# Designing a minibinder against a protein-tyrosine-phosphatase

This site asks a binder to solve two chemical problems at once: covering exposed nonpolar side chains, and replacing the water that surrounds nearby backbone, polar and charged groups. The surface is made mostly of loops and belongs to a protein-tyrosine-phosphatase from an unclassified Candidatus Omnitrophota organism.

Target sequence: MIKSILIVCTGNSCRSVMAEGLFGKILKSYGREDVKVISAGIGTMRGMMASPNTIEAMKKEGIDVSDHRAQLITEDMIKAADLVLGMELIHINTVLNMVPEAKDKTHLLVEYAYEGQEDKPKDFTVSDPIGKPKEVYESVLMTIKDAIERLVKKYANRNRR

Starting binder, a helical protein of 84 residues: QLEEFIEELIKKAKKIPKVRKALKKVYKTFKKFEKNPTKKLRKKLKKELKELEKKAKKYVKKQIFYFMILNLIKQILQYMYENQ

A model of the two together, with the target as the first chain:
């Protein structure tokens, strides 16, 4: 049973912040507030805020991430998590270089969400929106949201059958 | 918070002179760009960011430090986009 999720991106200011917030909201709607969700970056300075475009996009989803402060990934975070989700292969590879034993619990978010489904996207990468227009942040948010909805629903359906 | 990020990376590059020098060039130009975001400074900063990425790829051995530099570059590019 999954009780803790670690979300990993590079800066911990956009993609993993979006995923952390969306997981929290969607898990709550399924009665699973017991699941701890945290996020970290592989290339950030501790204490950095979520990007303004991330805060704005998440506000449209009814999620306030203005108090987010970036944290650098640690081995202890990886070891403590039941599930580790990255946005790109570089996040997965970095996690596994730090803690090789995490292989079986470490996945690309989109790939894991679409596992066993026929409508798989061609590319499982959630690209970094930093340096790009607001519309790219909104598109990235919708990609992440769809993946998390699929993943949480799949978990709920397994318990029914 | 970008100035603080650059300063931290300059400190971390203490033993990698070519990366440290590239970071200092970016820092100097970025501070000027914050005060007066001209096309000339934007072009200079883009060139310095490309050089920083090249030096980091060649000389930075620690993967996390390399990703910090890449993240910095992306954030400065975002800042430049927002201030064009």
């Amino acid at each position: 049973m999954i009780k803790s999720i670690l979300i990993v991106c590079t800066g911990n200011s956009c993609r993993s912040v979006m995923a952390e917030g969306l997981f929290g909201k969607i898990l709550k709607s399924y009665g699973r507030e017991d699941v701890k969700v945290i996020s970290a970056g592989i290339g950030t300075m501790r204490g950095m805020m979520a990007s303004p475009n991330t805060i704005e996009a998440m506000k449209k989803e009814g999620i306030d991430v203005s108090d987010h402060r970036a944290q650098l990934i640690t081995e202890d975070m990886i070891k403590a998590a039941d599930l580790v989700l990255g946005m790109e292969l570089i996040h997965i590879n970095t996690v596994l270089n730090m803690v090789p034993e995490a292989k079986d619990k470490t996945h690309l978010l989109v790939e894991y969400a679409y596992e066993g489904q026929e409508d798989k996207p061609k590319d499982f990468t959630v690209s970094d929106p930093i340096g790009k227009p607001k519309e790219v942040y909104e598109s990235v948010l919708m990609t992440i949201k769809d993946a998390i909805e699929r993943l949480v629903k799949k978990y709920a359906n397994r318990n029914r059958r | 918070q970008l100035e603080e990020f650059i300063e931290e990376l300059i400190k971390k590059a203490k033993k990698i002179p070519k990366v440290r020098k590239a970071l200092k060039k970016v820092y100097k130009t970025f501070k000027k760009f914050e005060k007066n975001p001209t096309k000339k400074l934007r072009k200079k900063l883009k060139k310095e960011l490309k050089e920083l990425e090249k030096k980091a790829k060649k000389y930075v051995k620690k993967q996390i430090f390399y990703f910090m530099i890449l993240n910095l570059i992306k954030q400065i590019l975002q800042y430049m986009y927002e201030n064009q």

Every structure and binding effect described here is predicted by computation, not measured. Each variant makes several substitutions in the running best, so explanations that single one out are inferences.

## I64->R and N71->G

I64->R and N71->G in the binder are expected to lower affinity for the target. R64 sits more firmly on target L72 and hydrogen-bonds to the backbone of target I73, but G71 gives up a hydrogen bond to the backbone of target G43. Glycine may also loosen the helix. The starting design remains the running best.

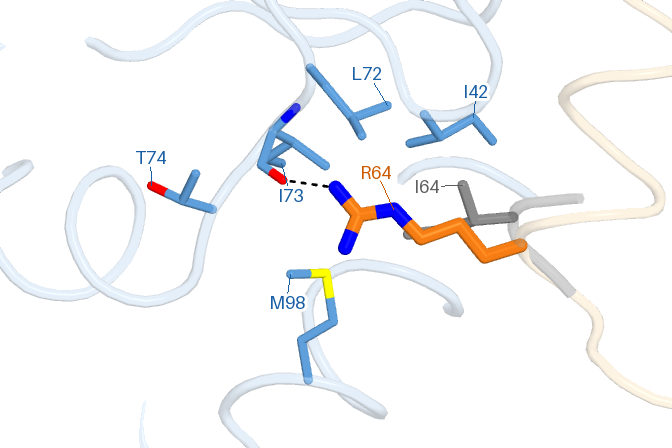
I64->R beside target L72 and I73, with the old side chain gray, the new one orange and target residues blue. In every panel, a dashed line is a polar contact in that particular model; the text counts only contacts that most of the models share.

## F5->M, K74->E and Y81->H

The F5->M, K74->E and Y81->H substitutions reduce predicted affinity. No reliable pose emerges, so the new contacts are unknown. Binder K74 normally forms a salt bridge with target D128, which a glutamate would plausibly repel.

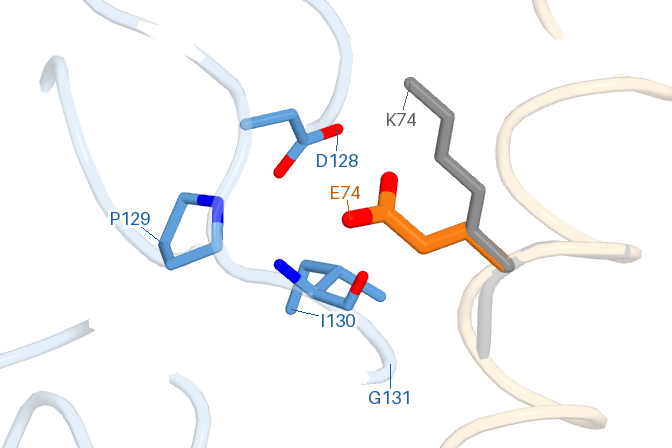
K74->E near target D128 and I130, with the variant laid onto the earlier pose.

## F67->Y, Q78->E and Y81->R

Against the target, the F67->Y, Q78->E, Y81->R variant is predicted to perform better than the running best. Y67 stays against target I42 and I90. E78 keeps the hydrogen bonds to target Y137 and the G131 backbone while adding contact with I130. R81 still meets target P133 and also bonds to the G131 backbone, probably anchoring this end of the helix better. All three carry forward.

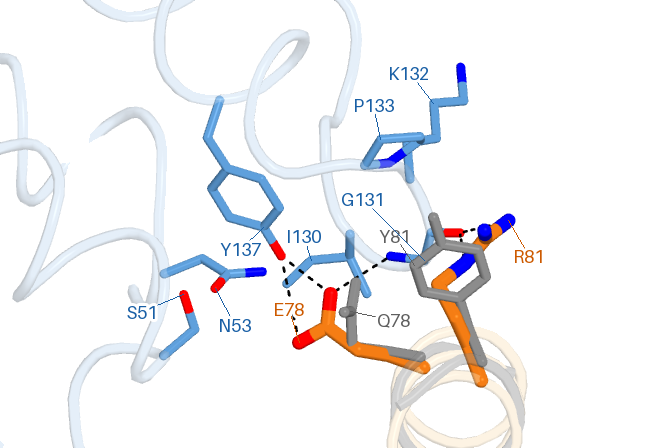
Q78->E and Y81->R beside target I130, G131, P133 and Y137.

## Q1->E and E8->F

When it comes to Q1->E and E8->F, predicted binding gets better. Both old side chains only graze the target. Now E1 rests against target M48 and hydrogen-bonds to the M49 backbone, while F8 covers target M45, whose flexible, sulfur-bearing side chain suits an aromatic partner. Both join the running best.

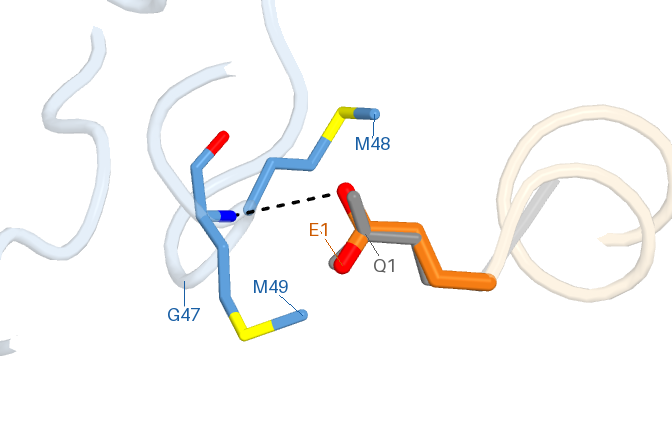
Q1->E beside target G47, M48 and M49.

## K74->R, Q75->I and E78->D

K74->R, Q75->I and E78->D in the binder are expected to lower affinity sharply. R74 retains the salt bridge to target D128, and position 75 remains marginal. The shorter D78 loses the hydrogen bond to target Y137, suggesting that reach matters as well as charge.

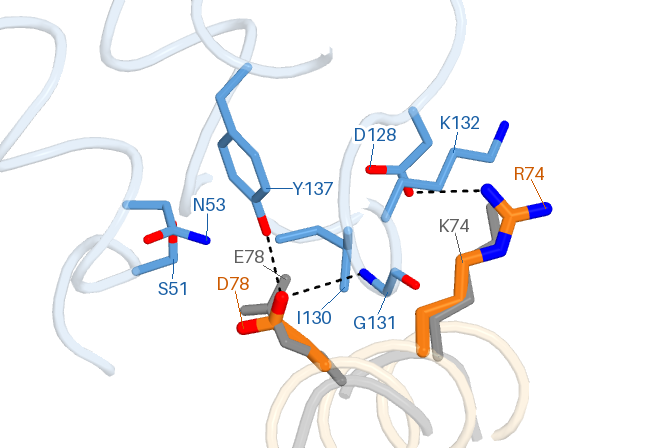
E78->D and K74->R near target D128, G131 and Y137.

## E4->V, Y67->I and E82->Y

The E4->V, Y67->I and E82->Y substitutions greatly reduce predicted affinity. V4 gains contact with target M45, I67 adds target T10, and Y82 preserves a hydrogen bond to target N53. Binder Q63 loses its bond to target T94, but the contacts do not explain so large a drop.

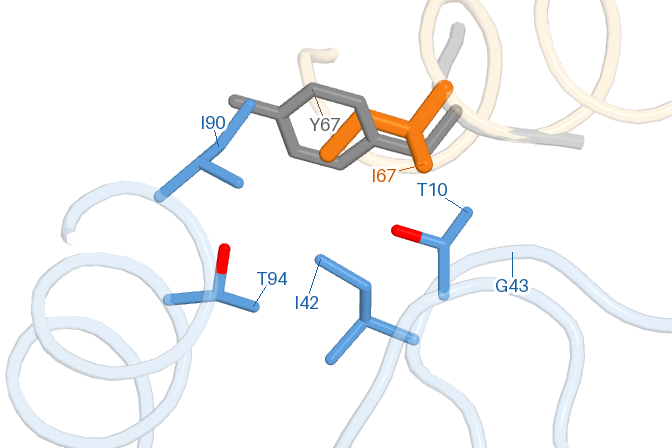
Y67->I among target T10, I42 and I90.

## Y67->W, K74->Y and E82->Q

The Y67->W, K74->Y, E82->Q variant is predicted to perform far worse than the running best. It cannot be placed on the target with confidence. Neutral Y74 could not keep the salt bridge to target D128, and W67 may be too bulky beside target I42 and I90.

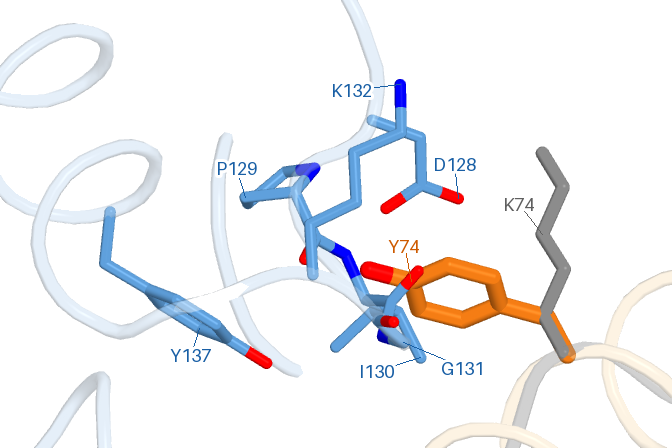
K74->Y near target D128 and I130, with the variant superimposed on the earlier pose.

## F5->M and R81->Y

With F5->M and R81->Y, modelled binding gets much worse. Binder F5 spans target T44, M45 and M48, whereas M5 reaches only M48. R81 lies along target K132 and P133, whereas Y81 merely brushes P133. Thinner coverage of both patches is the likely cost.

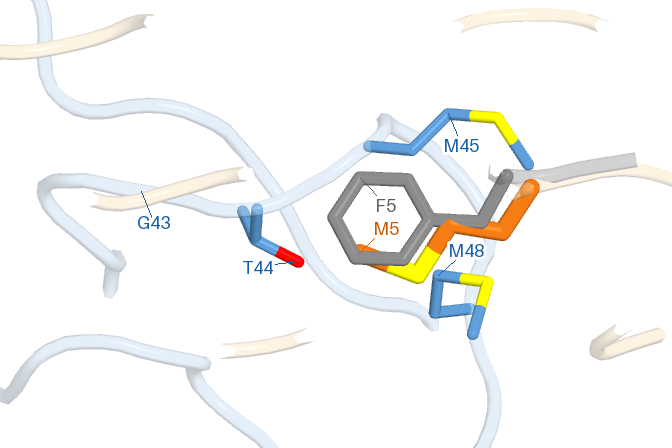
F5->M beside target T44, M45 and M48.

## F8->Y, Q63->F and E78->K

F8->Y, Q63->F and E78->K in the binder are expected to lower affinity severely. The binding geometry is uncertain. Phenylalanine cannot reproduce the hydrogen bonds from binder Q63 to target T94 and N97, and K78 puts a positive donor where an acceptor had engaged target Y137.

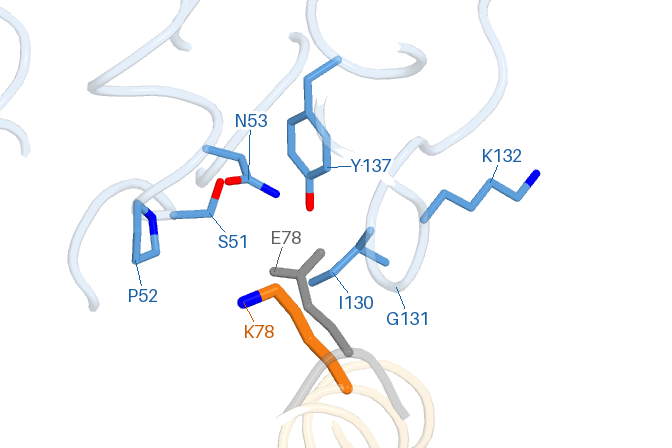
E78->K near target N53, G131 and Y137.

## I64->Q, N71->H and Q75->R

The I64->Q, N71->H and Q75->R substitutions enhance predicted affinity. Q64 settles against target L72. H71 trades a bond to the target G43 backbone for contact with G11 and a hydrogen bond to S13. Where Q75 hardly reached the target, R75 bonds to target S13 and the M49 backbone and lies against S51 and I130. Arginine's length and multiple donors appear to suit this space between loops.

Binder E78 also shifts, leaving target G131 to bond with S51 and the N53 backbone while keeping Y137. All three substitutions carry forward.

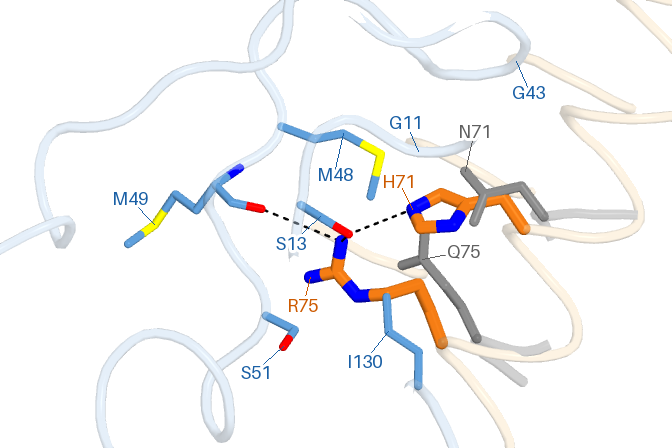
Q75->R and N71->H among target G11, S13, M49 and S51.

## E1->I and K74->Q

Against the target, the E1->I, K74->Q variant is predicted to fare far worse than the running best. I1 loses the hold on target M48 and M49. Q74 still hydrogen-bonds to target D128, but without the charge pairing. Binder E78 and E82 also lose contacts with target N53, so the damage may be spread out.

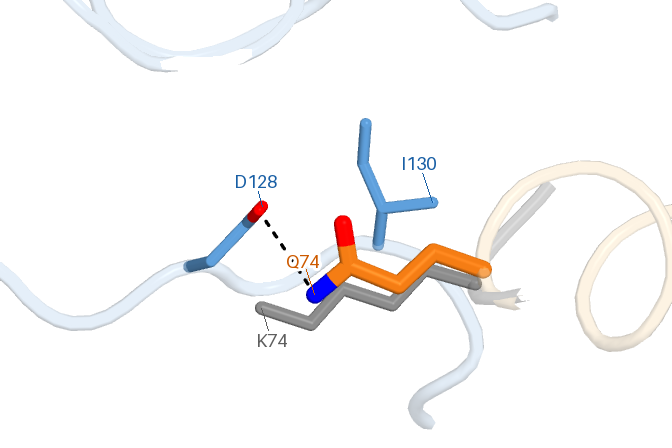
K74->Q beside target D128 and I130.

## E1->D, L2->Q and M68->Q

When it comes to E1->D, L2->Q and M68->Q, computed binding gets worse. D1 keeps the charge but seems too short to bond with the target M49 backbone, and Q2 makes no lasting contact. Q68 gains a bond to the target T44 backbone but leaves L72, while binder R75 loses contact with target S51 and I130.

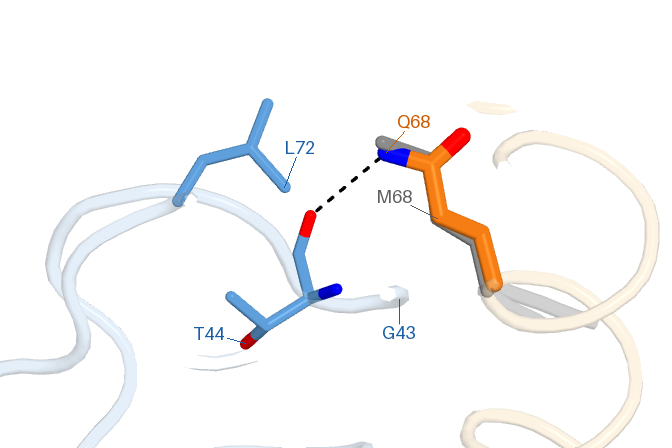
M68->Q beside target G43, T44 and L72.

## E4->R, F8->H and R81->Q

E4->R, F8->H and R81->Q in the binder are expected to lower affinity. Position 4 stays peripheral, and H8 still meets target M45, though with a more polar ring. Q81 keeps the bond to the target G131 backbone but no longer lies along K132 and P133, suggesting that arginine offers more than a hydrogen bond.

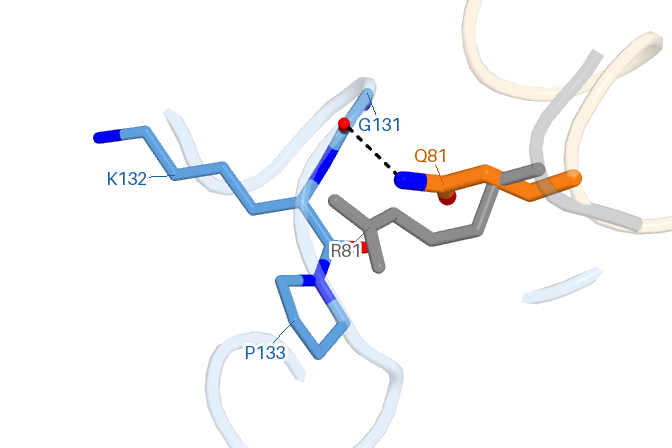
R81->Q beside target G131, K132 and P133.

## E4->L, M68->A and R75->P

The E4->L, M68->A and R75->P substitutions cut predicted affinity steeply, and the binder adopts a different pose with L4 against target P52. A68 loses target T44 and L72. P75 forfeits the bonds to target S13 and M49, and probably distorts its helix because proline has no backbone NH.

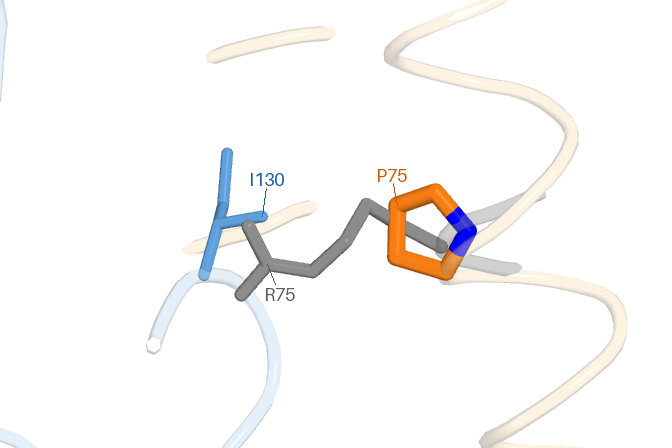
R75->P near target I130, with the old binder laid onto the new pose.

## E78->D and R81->E

The E78->D, R81->E variant is predicted to perform far worse than the running best. D78 does bond to target Y137 here, but turns to G131 in place of S51 and N53. E81 finds no stable partner, and binder E82 loses its salt bridge to target K134. Shorter reach and a cluster of negative charges may both contribute.

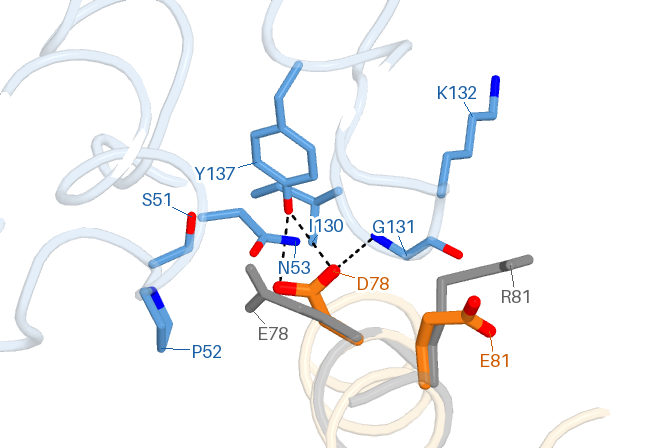
E78->D and R81->E near target S51, N53, P133 and Y137.

## F5->W, R75->I and E78->Q

With F5->W, R75->I and E78->Q, predicted binding gets much worse. W5 covers the same target methionines, but nonpolar I75 cannot bond to target S13 or M49. Q78 moves from target S51 and N53 to the G131 and K132 backbone, and binder E82 lets go of target N53 and K134. The disrupted polar network is the likelier cause.

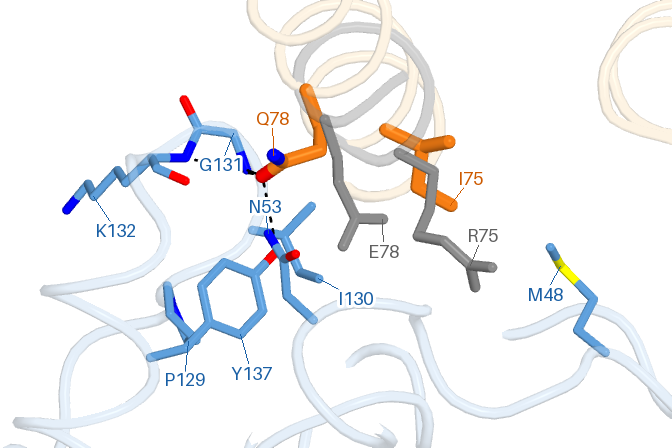
E78->Q and R75->I near target M48, N53, G131 and Y137.

## E1->F and Q64->I

E1->F and Q64->I in the binder are expected to lower affinity greatly. F1 still touches target M48 but loses the bond to the M49 backbone, and I64 only skims target L72. Binder E78 and E82 also lose their hydrogen bonds to target N53. Nonpolar bulk seems a poor replacement for these contacts.

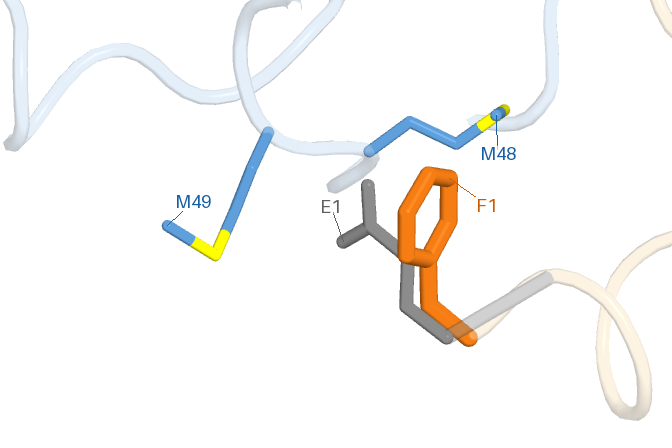
E1->F beside target M48 and M49.

## What this target wants from a binder

The best design carries Q1->E, E8->F, I64->Q, F67->Y, N71->H, Q75->R, Q78->E and Y81->R. It is predicted to bind far better than the start, with a confidently modelled interface.

Final sequence: ELEEFIEFLIKKAKKIPKVRKALKKVYKTFKKFEKNPTKKLRKKLKKELKELEKKAKKYVKKQQFYYMILHLIKRILEYMRENQ

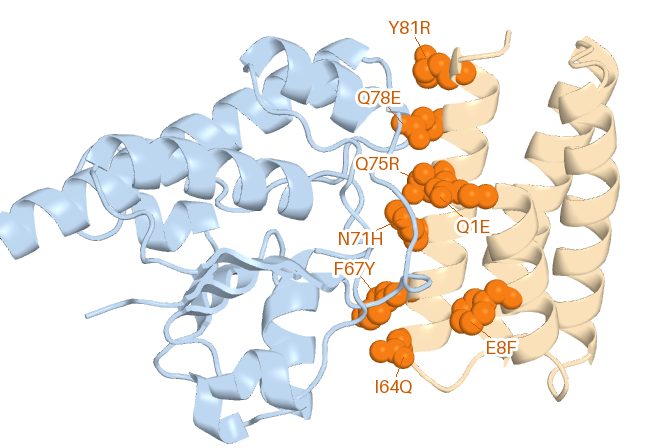
The final complex, with the target pale blue, the binder pale orange and side chains that differ from the start as orange spheres.

The predictions favor long polar side chains along the binder's fourth helix: lysine at 74 for target D128, histidine at 71 and arginine at 75 for target S13, glutamate at 78 for target S51, N53 and Y137, arginine at 81 for target G131 to P133, and glutamate at 82 for target N53 and K134. Earlier in that helix, binder Q64, Y67 and M68 cover target I42 to T44 and L72. Near the binder's N-terminus, they favor phenylalanines at 5 and 8 over target M45 and M48, and glutamate at 1 for the target M49 backbone.

The predictions argue against shortening the glutamates at binder positions 1 and 78, replacing K74 or R81, putting isoleucine at 75, and placing glycine or proline in the contact helix. Because no substitution is tested alone, these preferences are best supported in combination.